Mutating a minibinder against a cobalt transporter

The binder covers a helical surface of a cobalt transporter from Oscillospiraceae, where leucines, methionines and valines lie among polar and charged side chains. The 78-residue minibinder meets this surface with its first and third helices. All structures and effects described here come from computation, and none was measured in an experiment.

Target, possibly one domain of the protein: MHLDHDHPHTHPHDHAHPHDHGCGEHIHCGEHHDCAGCGQNVDPKTELMALMRYMVGHNTQHANELAGLAKKLDDMGDHTAYEQVMQAVADFEKGNLRLSTVLASLDHQ

Starting binder: MDKDKDKEDDFFDIIIENYISLFRALMNILGNSDDAQAVFESYFDRIGKAKSKGDPVEALKLAEELMDALIELLRSLS

Structure prediction before any mutation:
Amino acid sequence: MHLDHDHPHTHPHDHAHPHDHGCGEHIHCGEHHDCAGCGQNVDPKTELMALMRYMVGHNTQHANELAGLAKKLDDMGDHTAYEQVMQAVADFEKGNLRLSTVLASLDHQ
Amino acid sequence: MDKDKDKEDDFFDIIIENYISLFRALMNILGNSDDAQAVFESYFDRIGKAKSKGDPVEALKLAEELMDALIELLRSLS
């Protein structure tokens, strides 16, 4: 794992969202905070499209996190909650596929 | 005519419906939800206000923050 070495391992400070709060104030604008908005002066439509693409890709990480929560419930003995959370994850992933379809439609106009 | 706006609205509607459905499912399963409900209500109100002001970038940024906050809250309960 090459990145576990140089990653900023201090705990985040707050979160990652740019703008008002955590962004830019740290001085090294744009070096590290991955959020696409930091330091870019793009028009609003380009920013909107970039945000949509980011959210679609990021929802895969959300689904994985929820599956991890379900596993913890199963390990604690709540197997019914495990199954129900996994059903919710499946529905969430279906919604993510719908988002991908809409995003592809925007790209082909 | 701006057909992109219709698709952008579709994206917004789908992502919000997706997050609402997920939140409701998790609330039904986990039972304890005062903190989660407070997070949901605060962000949902702010998202609606940003959308009604015609600021879709802010509305989607708030939706992303809502999802991050929900995941973080659920992680702290485990």

Every mutation is in the binder. Each trial is compared with the working design, the best so far, and its mutations are carried forward only if it ranks higher.

1. What does I14->Y do in the first helix? The design ranks lower. I14 packs against target R98 and L99, and tyrosine keeps these contacts while adding a hydrogen bond to R98. Elsewhere, binder D4 loses its salt bridge to target K45, so the bulky ring may disturb how the helix sits.

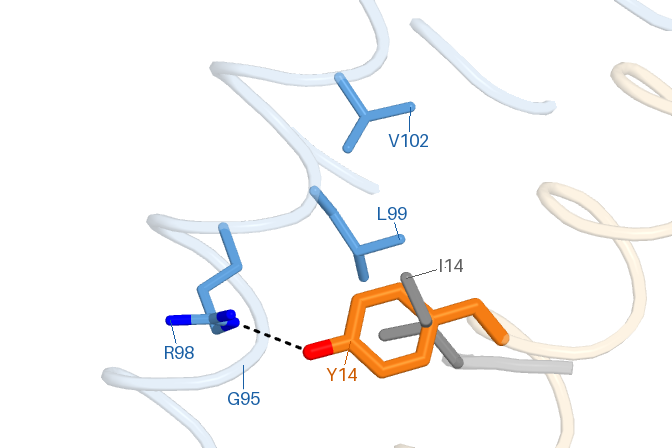
I14->Y, with the old side chain gray, the new one orange, and target G95, R98, L99 and V102 blue. Only one of the repeated predictions is pictured each time, with dashes for its possible hydrogen bonds; some don't hold up in repeat predictions, and the text doesn't count them.

2. How does E65->S, in the third helix, fare? The ranking is essentially unchanged. Neither glutamate nor serine has a steady contact with the target, which probably explains why removing the charge matters so little.

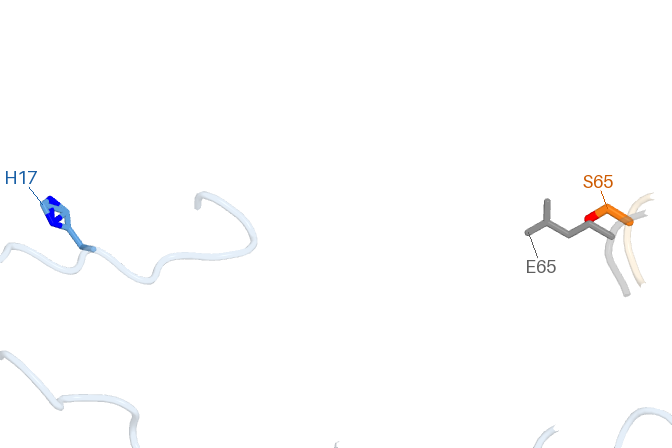
E65->S with target H17.

3. What follows from N18->W, midway along the first helix? Predicted affinity falls sharply. N18 lies against target F92 and G95, hydrogen bonding to the F92 backbone and to N96. With tryptophan, no reliable bound arrangement emerges. Glycine lets a neighboring helix approach closely, and there is probably no room for so large a ring.

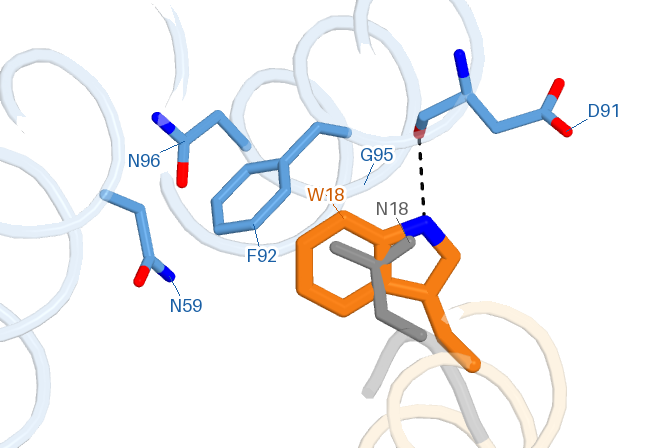
N18->W with target N59, D91, F92, G95 and N96.

4. Next door, what is the effect of Y19->W? The design ranks about the same. Tyrosine hydrogen bonds to target N59 and packs on N59 and F92. Tryptophan gives up N59, keeps F92 and reaches M55, so new nonpolar contact may offset the lost bond.

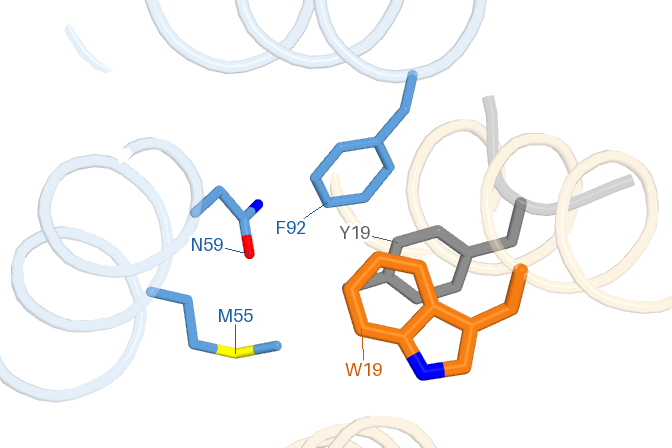
Y19->W with target M55, N59 and F92.

5. How does the design respond to D4->N near its N-terminus? Predicted affinity holds steady. Neutral asparagine loses the salt bridge and packing with target K45 but still touches L106. A charge pair at the edge of an interface competes with water, and this one seems dispensable.

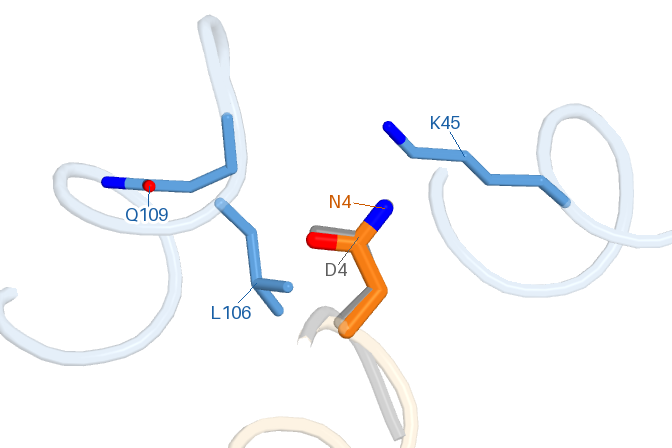
D4->N with target K45, L106 and Q109.

6. What comes of A25->I in the first helix? It ranks higher and joins the working design. Alanine only grazes target A88, whereas isoleucine packs against it, plausibly filling space left between small side chains. Binder F12 also gains contact with target L48 and M52, and binder L26 with target L66, though some peripheral contacts disappear.

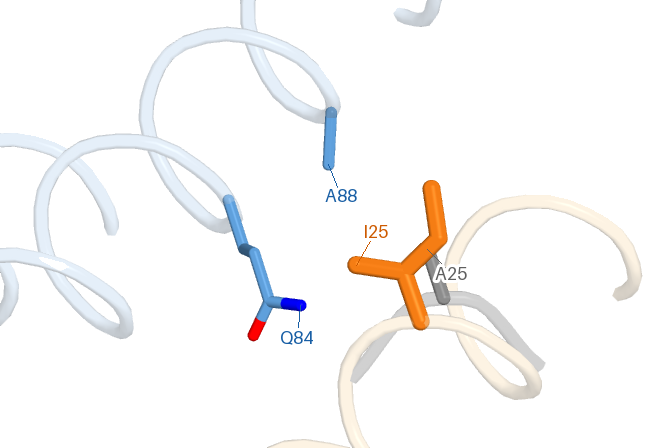
A25->I with target Q84 and A88.

7. What happens with L26->S, one position along? The design ranks far worse. Leucine rests on target L66, while serine has no lasting contact. A small polar group probably leaves a gap in the hydrophobic packing, and a new hydrogen bond from binder S21 to target D91 does not make up for it.

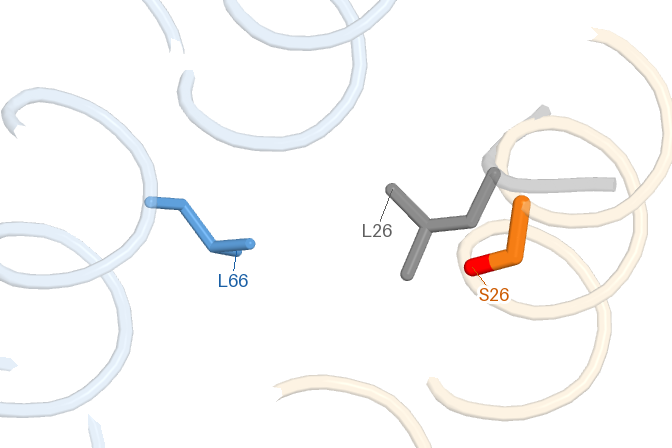
L26->S with target L66.

8. How do E8->Q in the first helix and R75->T in the third fare together? The ranking hardly moves. Glutamine keeps glutamate's packing on target L48 and L106 but loses M52. Threonine only brushes target L69, which arginine packs against. Neither charge looks essential, although opposing effects could cancel.

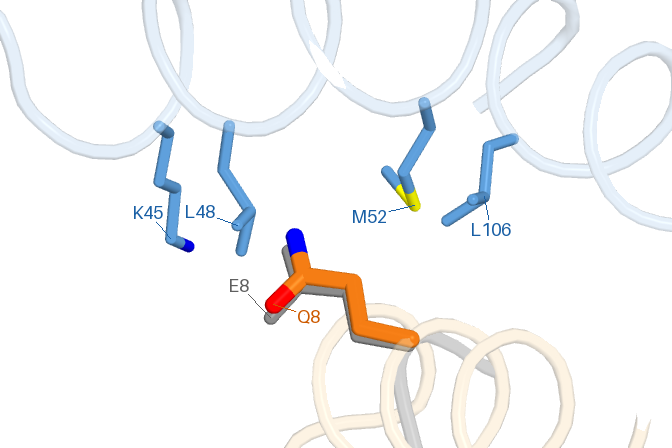
E8->Q with target K45, L48, M52 and L106.

9. What about F12->D in the first helix with M67->F in the third? Predicted affinity drops steeply. Aspartate loses the phenylalanine's packing on target L48 and M52, a nonpolar patch ill suited to a charge. At position 67, the new ring keeps target H62 but trades F92 for L66. Either mutation, or both, could be responsible.

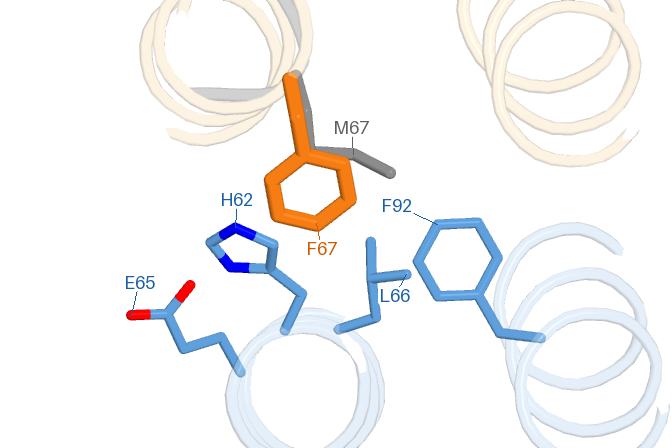
M67->F with target H62, E65, L66 and F92, the old binder laid onto the new pose.

10. What do K3->E and S78->V do at opposite ends of the chain? Predicted affinity rises, and both enter the working design. K3 has no steady partner, and glutamate just grazes target Q109. S78 touches target K72, while valine also reaches L73 and M76. That added hydrophobic packing is a plausible cause, but neither mutation is tested alone.

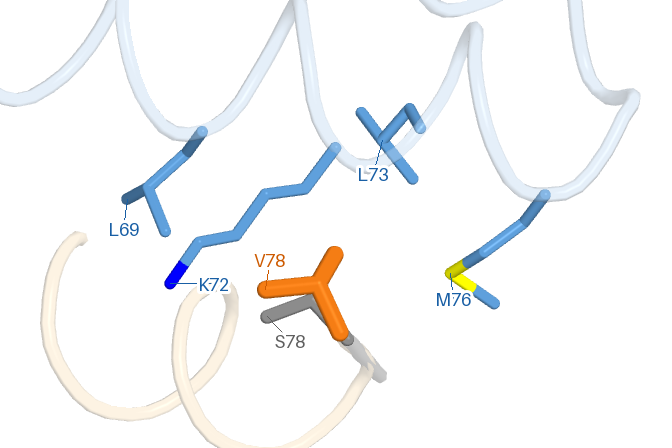
S78->V with target L69, K72, L73 and M76.

11. Where does pairing I14->L with E64->R, in the third helix, leave the design? It ranks worse. Leucine packs on target R98 and L99 just as isoleucine does. E64 hydrogen bonds to target H58 and H62, whereas arginine loses these bonds and lies against Y54. That loss is a likely cost, though the altered shape at position 14 may contribute.

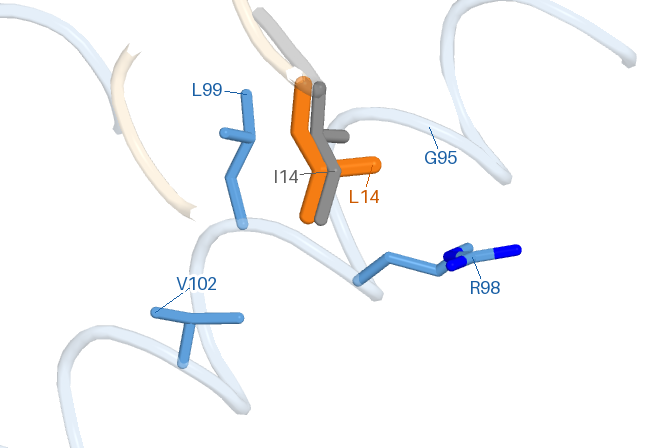
I14->L with target G95, R98, L99 and V102.

12. What is the result of I25->N? Predicted affinity falls. Isoleucine now packs on target Q84 and A88, and asparagine retains only A88. Binder L26 also loses target L66. Since isoleucine outranks both alanine and asparagine, the site appears to favor nonpolar bulk.

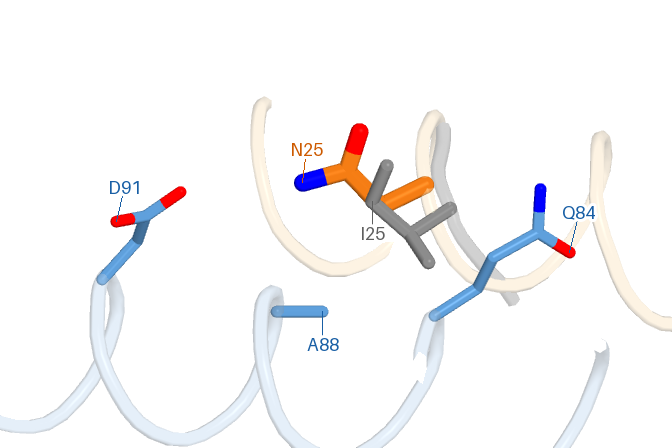
I25->N with target Q84, A88 and D91.

13. How does E64->D compare? It ranks better and becomes part of the working design. Aspartate preserves the hydrogen bonds to target H58 and H62 while giving up packing on H62, so the contacts alone do not explain the gain. A shorter side chain may sacrifice less flexibility to form the same bonds.

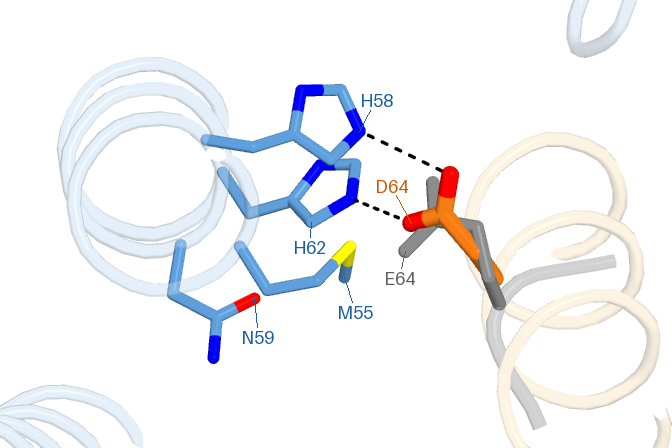
E64->D with target M55, H58, N59 and H62.

14. What does A69->P do within the third helix? The design ranks lower. Neither residue holds a contact with the target, but proline lacks the backbone NH that a helix needs for hydrogen bonding. Distortion would explain why binder M67 loses target F92 and binder I71 loses target H62.

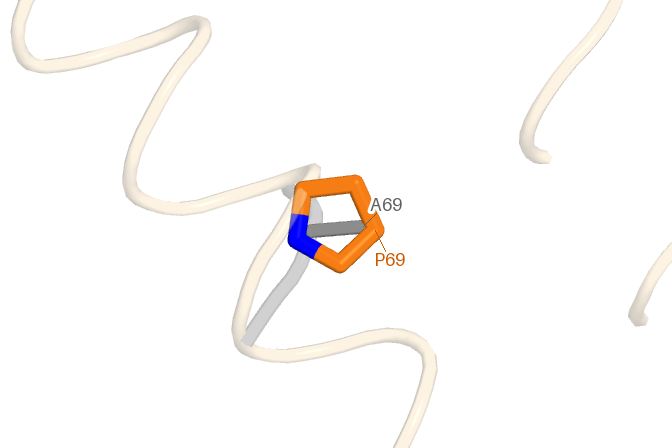
A69->P, with no target residue close enough to be drawn.

15. What follows when E8->L and I15->V are combined in the first helix? The pair ranks far lower. Leucine keeps target L48 and L106 and adds M52, while valine, like isoleucine, touches target M55 and L99. These contacts do not account for the fall. Elsewhere, binder F12, N18 and L26 lose packing, suggesting a shifted helix, but neither mutation can be singled out.

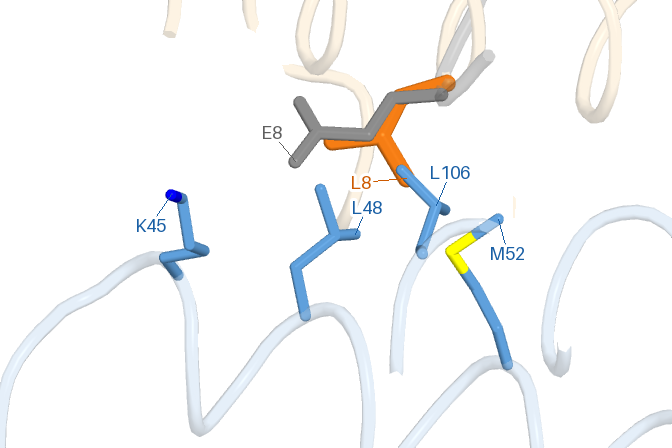
E8->L with target K45, L48, M52 and L106.

16. And E8->W on its own? Predicted affinity declines. Tryptophan adds target K45 and M52 to glutamate's contacts with L48 and L106, so lost packing is not the explanation. Taken with the glutamine and leucine trials, this hints that the position prefers a polar side chain.

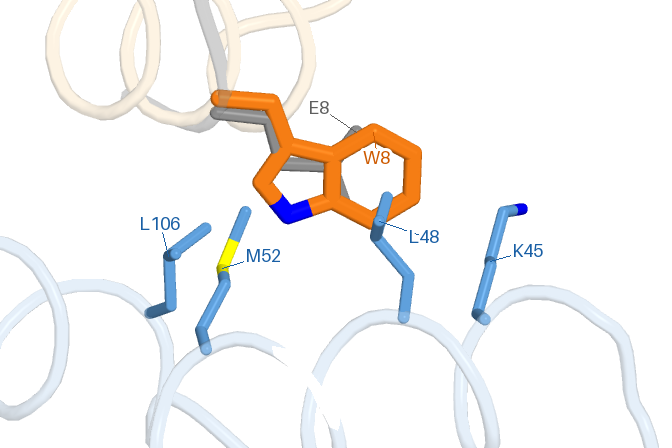
E8->W with target K45, L48, M52 and L106.

17. How does L22->S in the first helix fare alongside K53->A in the second? The design ranks worse. L22 nestles among target L66, A88 and F92, but serine reaches only F92. Position 53 has no steady target contact before or after, which makes the serine the likelier cause.

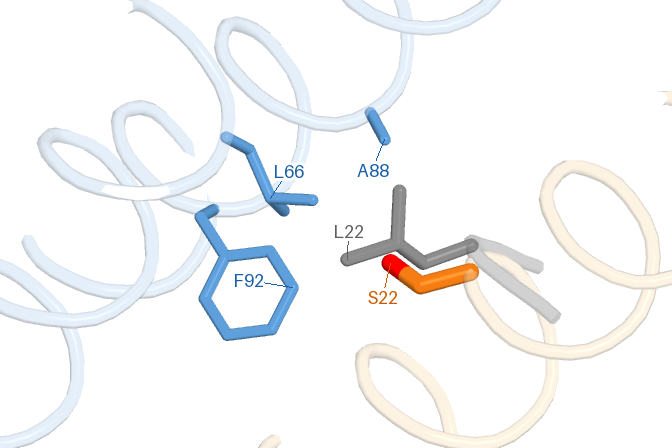
L22->S with target L66, A88 and F92.

18. What does L22->S do alone? It also ranks worse. Contact with target L66 and A88 is again lost, and binder N18 slips off target G95. The serine is therefore enough to lower predicted affinity, probably by leaving a hydrophobic hollow unfilled.

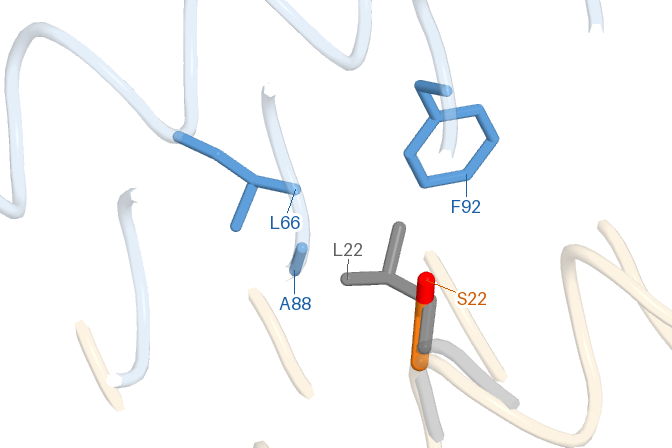
L22->S, made alone, with target L66, A88 and F92.

The best design overall comes from trial 13 and carries K3->E, A25->I, E64->D and S78->V. It ranks far higher than the start, and its interface is predicted with confidence.

Final binder: MDEDKDKEDDFFDIIIENYISLFRILMNILGNSDDAQAVFESYFDRIGKAKSKGDPVEALKLADELMDALIELLRSLV

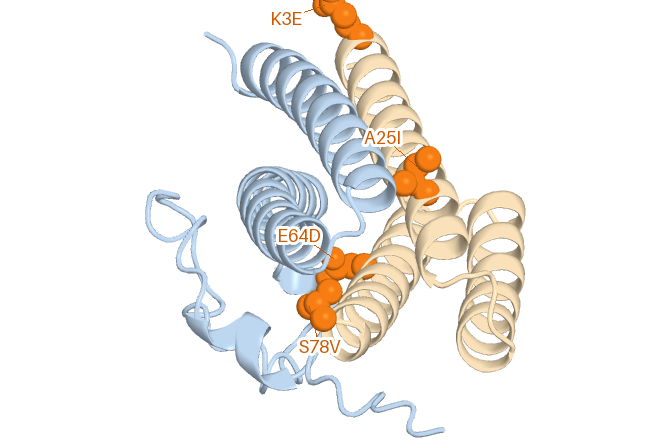
The final complex, with the target pale blue, the binder pale orange and side chains that differ from the start as orange spheres.

The predictions favor sizable nonpolar side chains at binder positions 22, 25 and 26, covering target L66, Q84, A88 and F92. They favor a compact residue such as asparagine at 18, opposite target G95, and aspartate at 64 to hydrogen bond with target H58 and H62. Isoleucine is preferred to tyrosine at 14, while either tyrosine or tryptophan serves at 19.

Binder F11, F12, I15, M67 and V78 supply further modelled hydrophobic packing, though none is tested in isolation. The charges at binder positions 4 and 65 appear optional. The predictions argue against small polar residues at 22, 25 or 26, tryptophan at 8 or 18, and proline at 69 within the third helix.